Side-chain substitutions in a minibinder against an HU family protein

The target is an HU family DNA-binding protein from a Candidatus Acetothermia bacterium.

Target sequence: MNKGEFIDRLSDSANLTKKEARQLLDSVLDLVSDSLQHGEEVKLVGFGKFGVRARRASSRINPQTKKPIQVAAKVVPLFKPGKELKSLVEKNLKVTAKGGVARK

Starting binder sequence: SNPVEAMYEELIRRAPPNSRIGRRAKRLLKILRGLMKRREEERKKGGDEEKEKIAKKIIELLAFLAQLLKKLLNQ

All structures and binding outcomes described here are computational predictions, and none has been measured.

Trial 1. If Ile54→Ala/Ile58→Val/Lys71→Arg is introduced into the starting binder, predicted binding improves. All three positions lie on helix 3. Ala54 keeps contact with target Ala14 but gives up Ser13, Val58 only grazes the target Ala14 on which isoleucine rested, and Arg71 preserves the salt bridge to target Glu40. These lighter contacts do not explain the gain. The variant becomes the template, the best design so far, on which further substitutions are made.

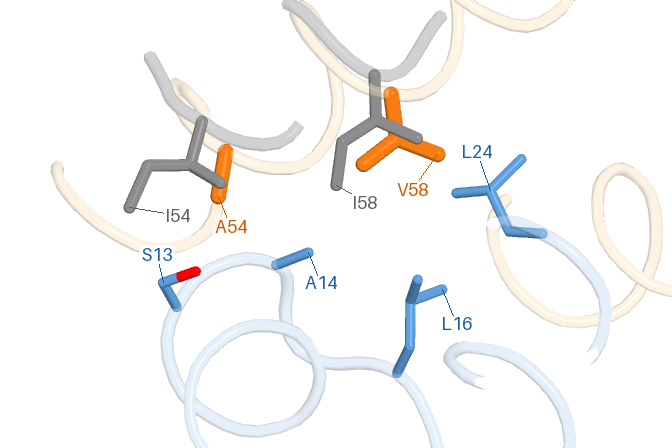
Ile58→Val and Ile54→Ala beside target Ser13, Ala14, Leu16 and Leu24, with old side chains gray, new ones orange and target residues blue. Dashes in these pictures mark polar contacts in a single prediction; some don't hold up in repeat predictions, and the text doesn't count them.

Trial 2. The Leu68→Glu/Arg71→Asn variant shows greatly reduced binding in the prediction. On helix 3, Leu68 lightly touches target Leu31, Ser35 and Val42, whereas glutamate brushes only the serine. Asn71 loses the salt bridge to target Glu40, and binder Arg24, Leu72 and Gln75 also shed contacts. Placing a charge beside nonpolar residues while removing an ion pair plausibly accounts for the loss. The template is kept.

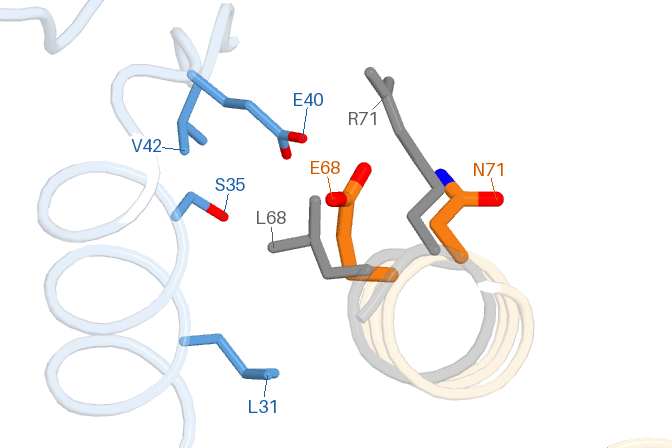
Leu68→Glu and Arg71→Asn with target Leu31, Ser35, Glu40 and Val42.

Trial 3. Introduce Pro3→Arg/Lys51→Leu/Lys57→Ala and the result is essentially no shift in computed binding. Position 3 on helix 1 and position 57 on helix 3 make no lasting contact with the target, before or after. Leu51, also on helix 3, settles against target Asn15, which lysine only skims, but the closer fit to this polar loop residue brings no evident benefit. The substitutions are not carried forward.

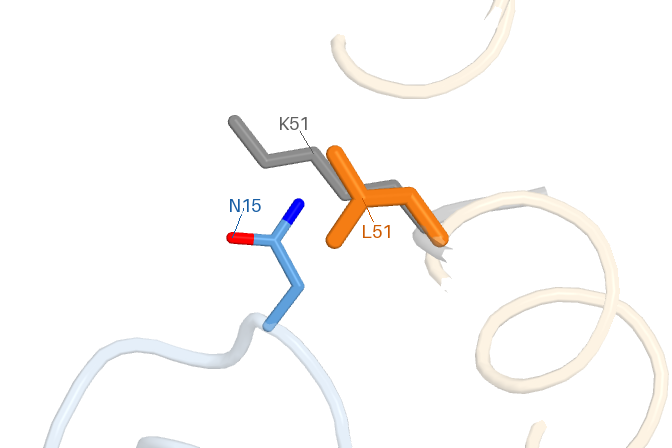
Lys51→Leu beside target Asn15.

Trial 4. Arg24→Met/Arg38→Phe/Leu69→Phe sharply weakens predicted binding. Helix 2 loses the salt bridges from Arg24 to target Asp30 and Asp34, and from Arg38 to target Glu20. Instead, Met24 lies against target Ser27 and Leu31, and Phe38 against target Asn15. On helix 3, Phe69 meets target Leu31 as leucine does. Binder Leu28 and Leu35 gain packing while Ile31 and Ala54 lose it, suggesting a shifted fit that fails to repay the lost ion pairs. The template stands.

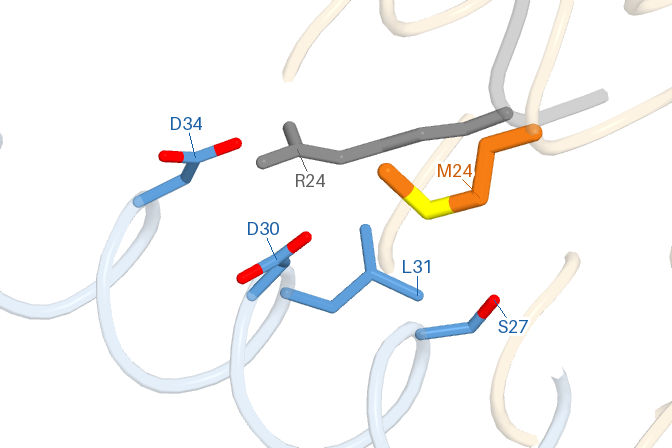
Arg24→Met with target Ser27, Asp30, Leu31 and Asp34.

Trial 5. If Arg20→Lys/Leu68→Phe/Leu69→Val is introduced, binding is expected to weaken greatly. Lys20, on helix 2, does not keep arginine's salt bridge to target Asp34, and the shorter Val69 no longer reaches target Leu31. Phe68 presses against target Leu31 and Val42, but binder Phe64 loses its own contact with that valine, and Gln75 parts from target His38. The new ring may gain its contacts at its neighbours' expense. The template is unchanged.

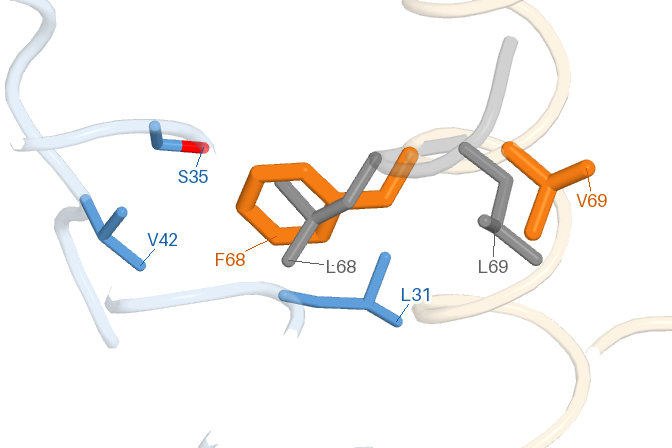
Leu68→Phe and Leu69→Val with target Leu31, Ser35 and Val42.

Trial 6. The Leu35→Glu/Leu65→Ile variant shows much weaker modelled binding. Leu35 on helix 2 brushes target Leu16; glutamate brings a charge near target Ala14, Asn15 and Leu16, none of which can neutralize it. On helix 3, Ile65 retains target Leu31 but loses Val28, perhaps because it branches closer to the backbone than leucine. Binder Gln75 also loses its hydrogen bond to target His38. Either substitution could be responsible, and neither is kept.

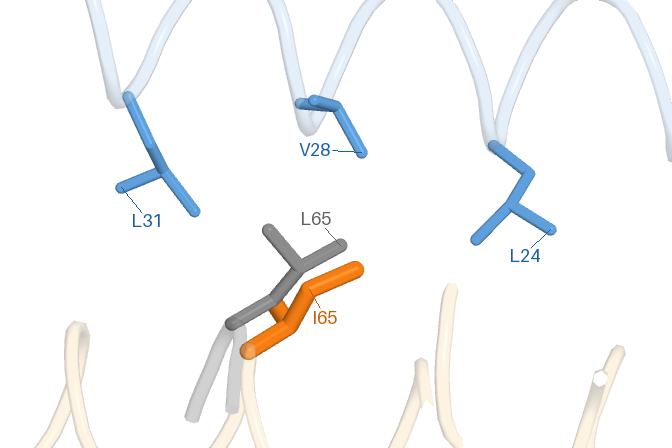
Leu65→Ile with target Leu24, Val28 and Leu31.

Trial 7. Introduce Leu68→Phe/Gln75→Leu and the prediction is a steep decline in binding. At the binder's C-terminus, the leucine side chain cannot replace glutamine's hydrogen bonds to target His38 and Glu40. Phe68 again engages target Leu31 and Val42 while binder Phe64 again loses that valine, and Leu72 leaves target Asp34. The repetition supports crowding by the ring, although the lost hydrogen bonds may matter as much. The template is retained.

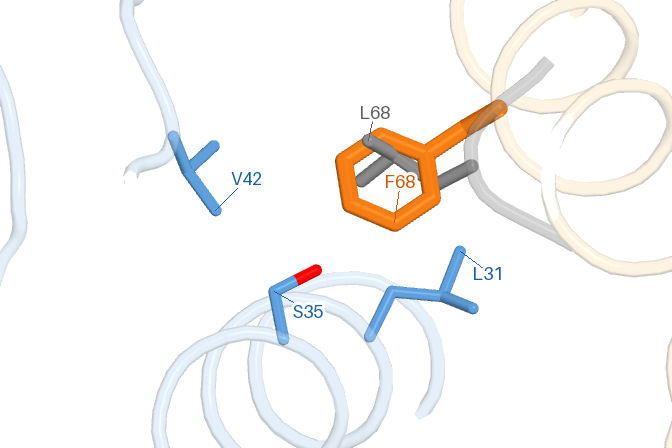
Leu68→Phe beside target Leu31, Ser35 and Val42.

Trial 8. Leu62→Tyr/Leu68→Phe is predicted to weaken binding severely. Both helix 3 leucines make only glancing contacts in the template, Leu62 with target Leu24 and Leu68 with target Leu31, Ser35 and Val42. The variant cannot be placed reliably on the target, so its contacts are unknown, and excess bulk from the two rings is only a conjecture. It is set aside.

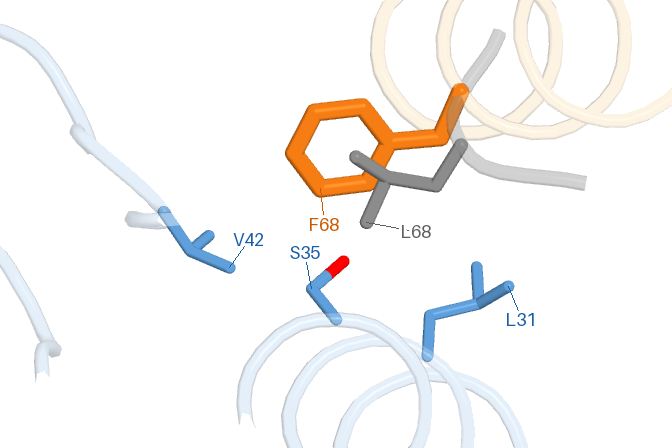
Leu68→Phe with target Leu31, Ser35 and Val42.

Trial 9. If Arg38→Ile/Phe64→Leu/Gln75→Ser is introduced, computed binding falls a long way. Ile38 forfeits the salt bridge to target Glu20. On helix 3, Phe64 spans target strand residues Val42 and Leu44, whereas leucine holds only the latter. Ser75 seems too short to reproduce glutamine's hydrogen bonds. New packing of binder Leu35 on target Leu16, and of Leu68 on target Val42, evidently does not compensate. The template stays.

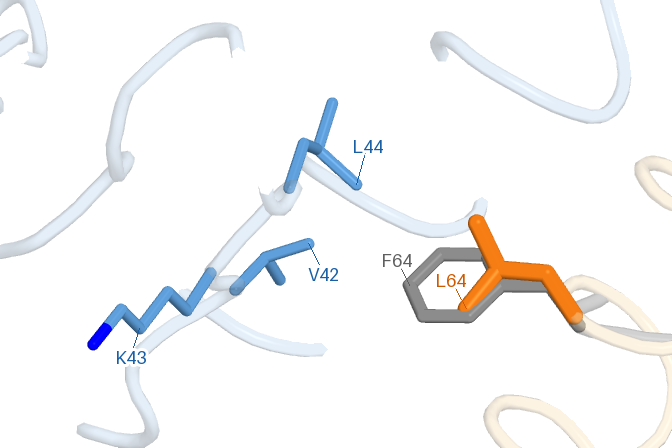
Phe64→Leu with target Val42, Lys43 and Leu44.

Trial 10. The Ala54→His/Arg71→Glu/Gln75→Tyr variant shows reduced predicted binding. His54 trades target Ala14 for Ser13, hydrogen bonding to its backbone. Tyr75 preserves part of glutamine's role, lying against target His38 and hydrogen bonding to target Glu40. Glu71, however, loses the salt bridge and carries the same charge as its former partner, target Glu40. That reversal is a likely cause, though it is not tested alone. The template is kept.

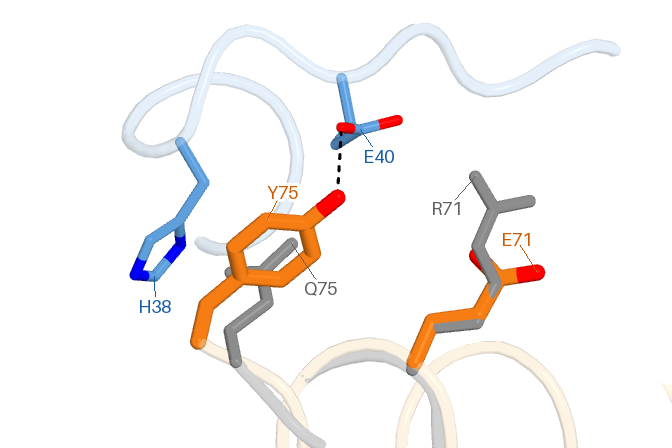
Gln75→Tyr and Arg71→Glu with target His38 and Glu40.

Trial 11. Introduce Ile31→Met/Leu35→Ala/Arg38→Phe and a large drop in modelled binding follows. All three lie on helix 2. Met31 keeps target Glu20 and Leu24 but loses Gln23, and Ala35 no longer reaches target Leu16. Phe38 exchanges the salt bridge to target Glu20 for contact with target Asn15. As in trials 4 and 9, removal of Arg38 accompanies a large loss, which suggests that its charge matters. The variant is discarded.

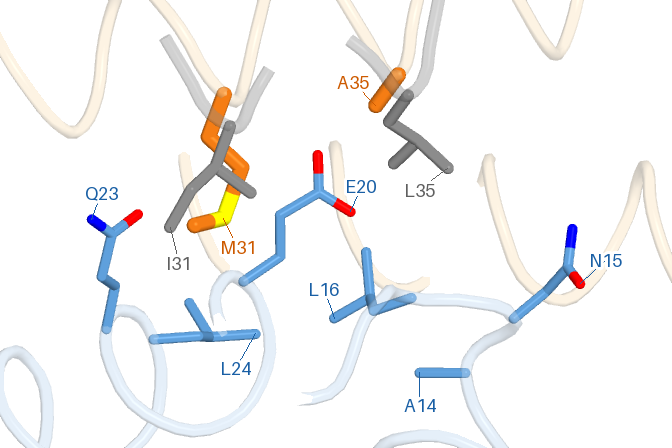
Ile31→Met and Leu35→Ala with target Ala14, Asn15, Leu16, Glu20, Gln23 and Leu24.

Trial 12. Arg24→Ile/Leu68→Ile improves predicted binding. Ile24 gives up the salt bridges to target Asp30 and Asp34 and rests on target Leu31, where Ile68 also turns a light touch into firm packing. Binder Arg20, already paired with target Asp34, now takes up target Asp30 too, while Leu61 loses target Val28. The gain plausibly comes from enclosing target Leu31 from both helices while both aspartates keep a partner. This variant becomes the template.

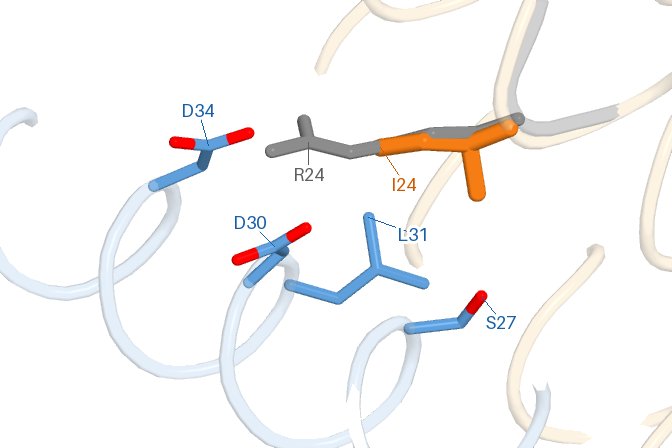
Arg24→Ile with target Ser27, Asp30, Leu31 and Asp34.

Trial 13. If Ala54→Val/Leu65→Phe/Gln75→Ser is introduced into the new template, binding is expected to weaken markedly. Val54 meets target Ala14 as alanine does, and Phe65 adds target Leu24 to the existing contacts with target Val28 and Leu31. Ser75 loses the hydrogen bond to target Glu40 and scarcely reaches target His38. The wider packing apparently cannot offset the loosened terminus, or the ring itself fits poorly. None of these substitutions is kept.

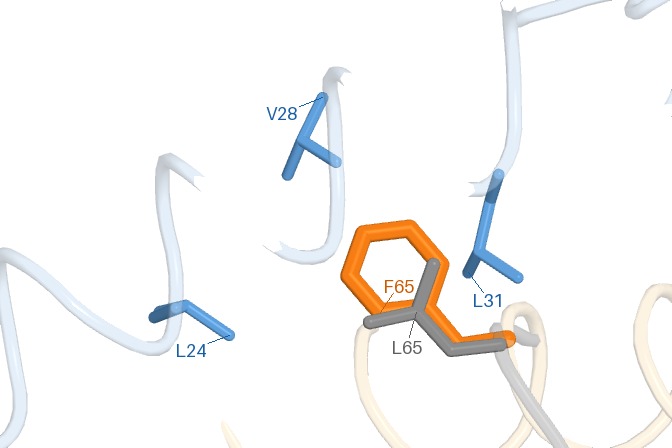
Leu65→Phe with target Leu24, Val28 and Leu31.

Trial 14. The Ile68→Tyr/Arg71→Gly variant shows far weaker computed binding. Tyr68 stays on target Leu31 and adds a hydrogen bond to target Ser35, but binder Leu65, Leu72 and Gln75 lose their packing on target Leu31, Asp34 and His38, respectively. Arg71 only grazes target Glu40 in this template, so glycine removes little direct contact, though its flexibility may destabilize the helix. Once more, a ring at position 68 coincides with disturbed neighbours. The template stands.

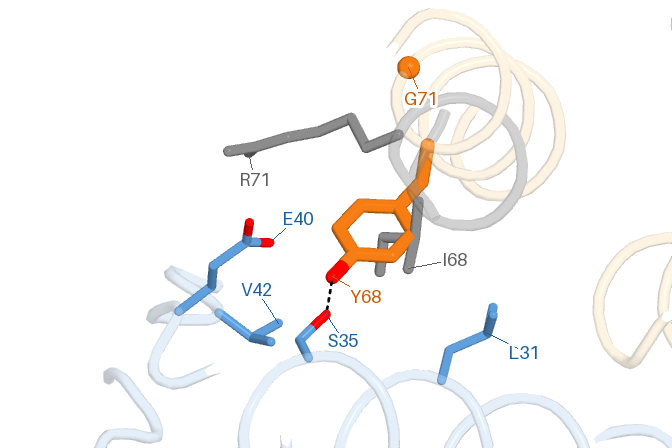
Ile68→Tyr and Arg71→Gly with target Leu31, Ser35, Glu40 and Val42.

Trial 15. Introduce Leu62→Glu/Phe64→Met/Arg71→Gln and the predicted result is a large decline in binding. Glu62 and Gln71 lose faint contacts with target Leu24 and Glu40, respectively. Met64, like leucine in trial 9, holds target Leu44 but not Val42, suggesting that a broad ring is better able to cover both. Although binder Leu61 regains target Val28, the variant does not replace the template.

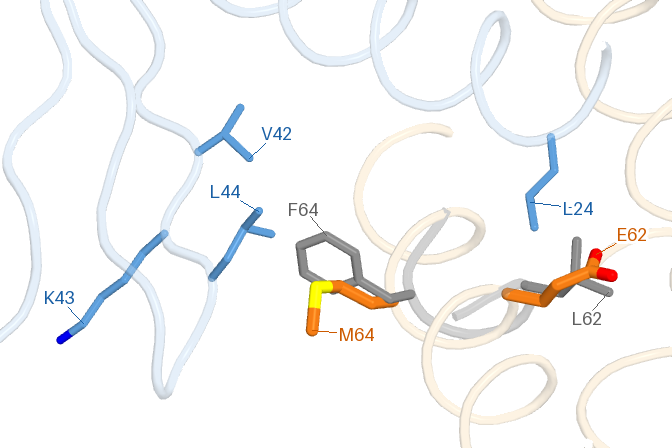
Phe64→Met and Leu62→Glu with target Leu24, Val42, Lys43 and Leu44.

Trial 16. Arg20→Lys/Leu62→Met/Leu65→Glu weakens modelled binding. Lys20 keeps the salt bridge to target Asp34 but not to Asp30, whereas arginine's broader charged group serves both. Met62, like leucine, skims target Leu24. Glu65 hydrogen bonds to target Ser27 and the backbone of target Val28 and still meets target Leu31, which binder Ile24 now loses. The hydrogen bonds may only partly repay the cost of burying a carboxylate. The template is unchanged.

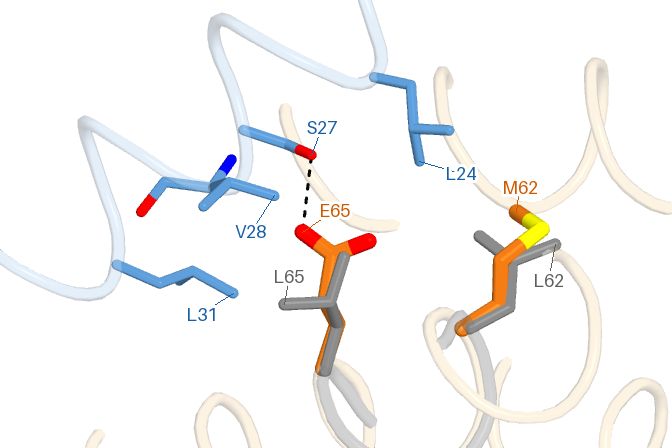
Leu65→Glu and Leu62→Met with target Leu24, Ser27, Val28 and Leu31.

The best design overall is the template from trial 12, carrying Arg24→Ile/Ile54→Ala/Ile58→Val/Leu68→Ile/Lys71→Arg. Its interface is modelled with confidence, and it is predicted to bind far better than the starting design.

Final binder sequence: SNPVEAMYEELIRRAPPNSRIGRIAKRLLKILRGLMKRREEERKKGGDEEKEKAAKKVIELLAFLAQILKRLLNQ

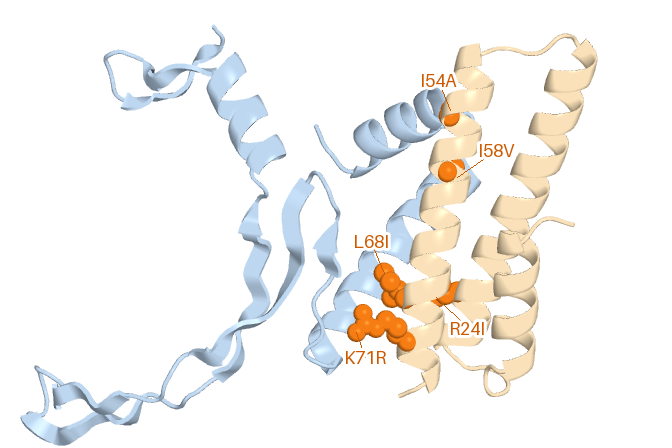
The final complex, with the target pale blue, the binder pale orange and the side chains that differ from the start as orange spheres.

Against this target, the predictions favor aliphatic side chains over its nonpolar helical face. Binder Ile24, Leu65, Ile68 and Leu69 surround target Leu31, binder Ile31 and Leu61 cover target Leu24, and the small Ala54 and Val58 suffice beside target Ala14. A ring is favored at binder position 64, where phenylalanine spans target Val42 and Leu44. Around this core, the preference is for long polar side chains: Arg20 for target Asp30 and Asp34, Arg38 for target Glu20, and Gln75 for target His38 and Glu40, with Arg71 nearby.

The predictions disfavor designs with aromatic rings at binder positions 38, 65 or 68, glutamate facing the nonpolar patch or target Glu40, or serine or leucine at position 75. Because the substitutions always come in groups, each preference is an inference. Taken together, they favor adding hydrophobic contact where it leaves neighbouring packing largely intact and the target's acidic residues still partnered.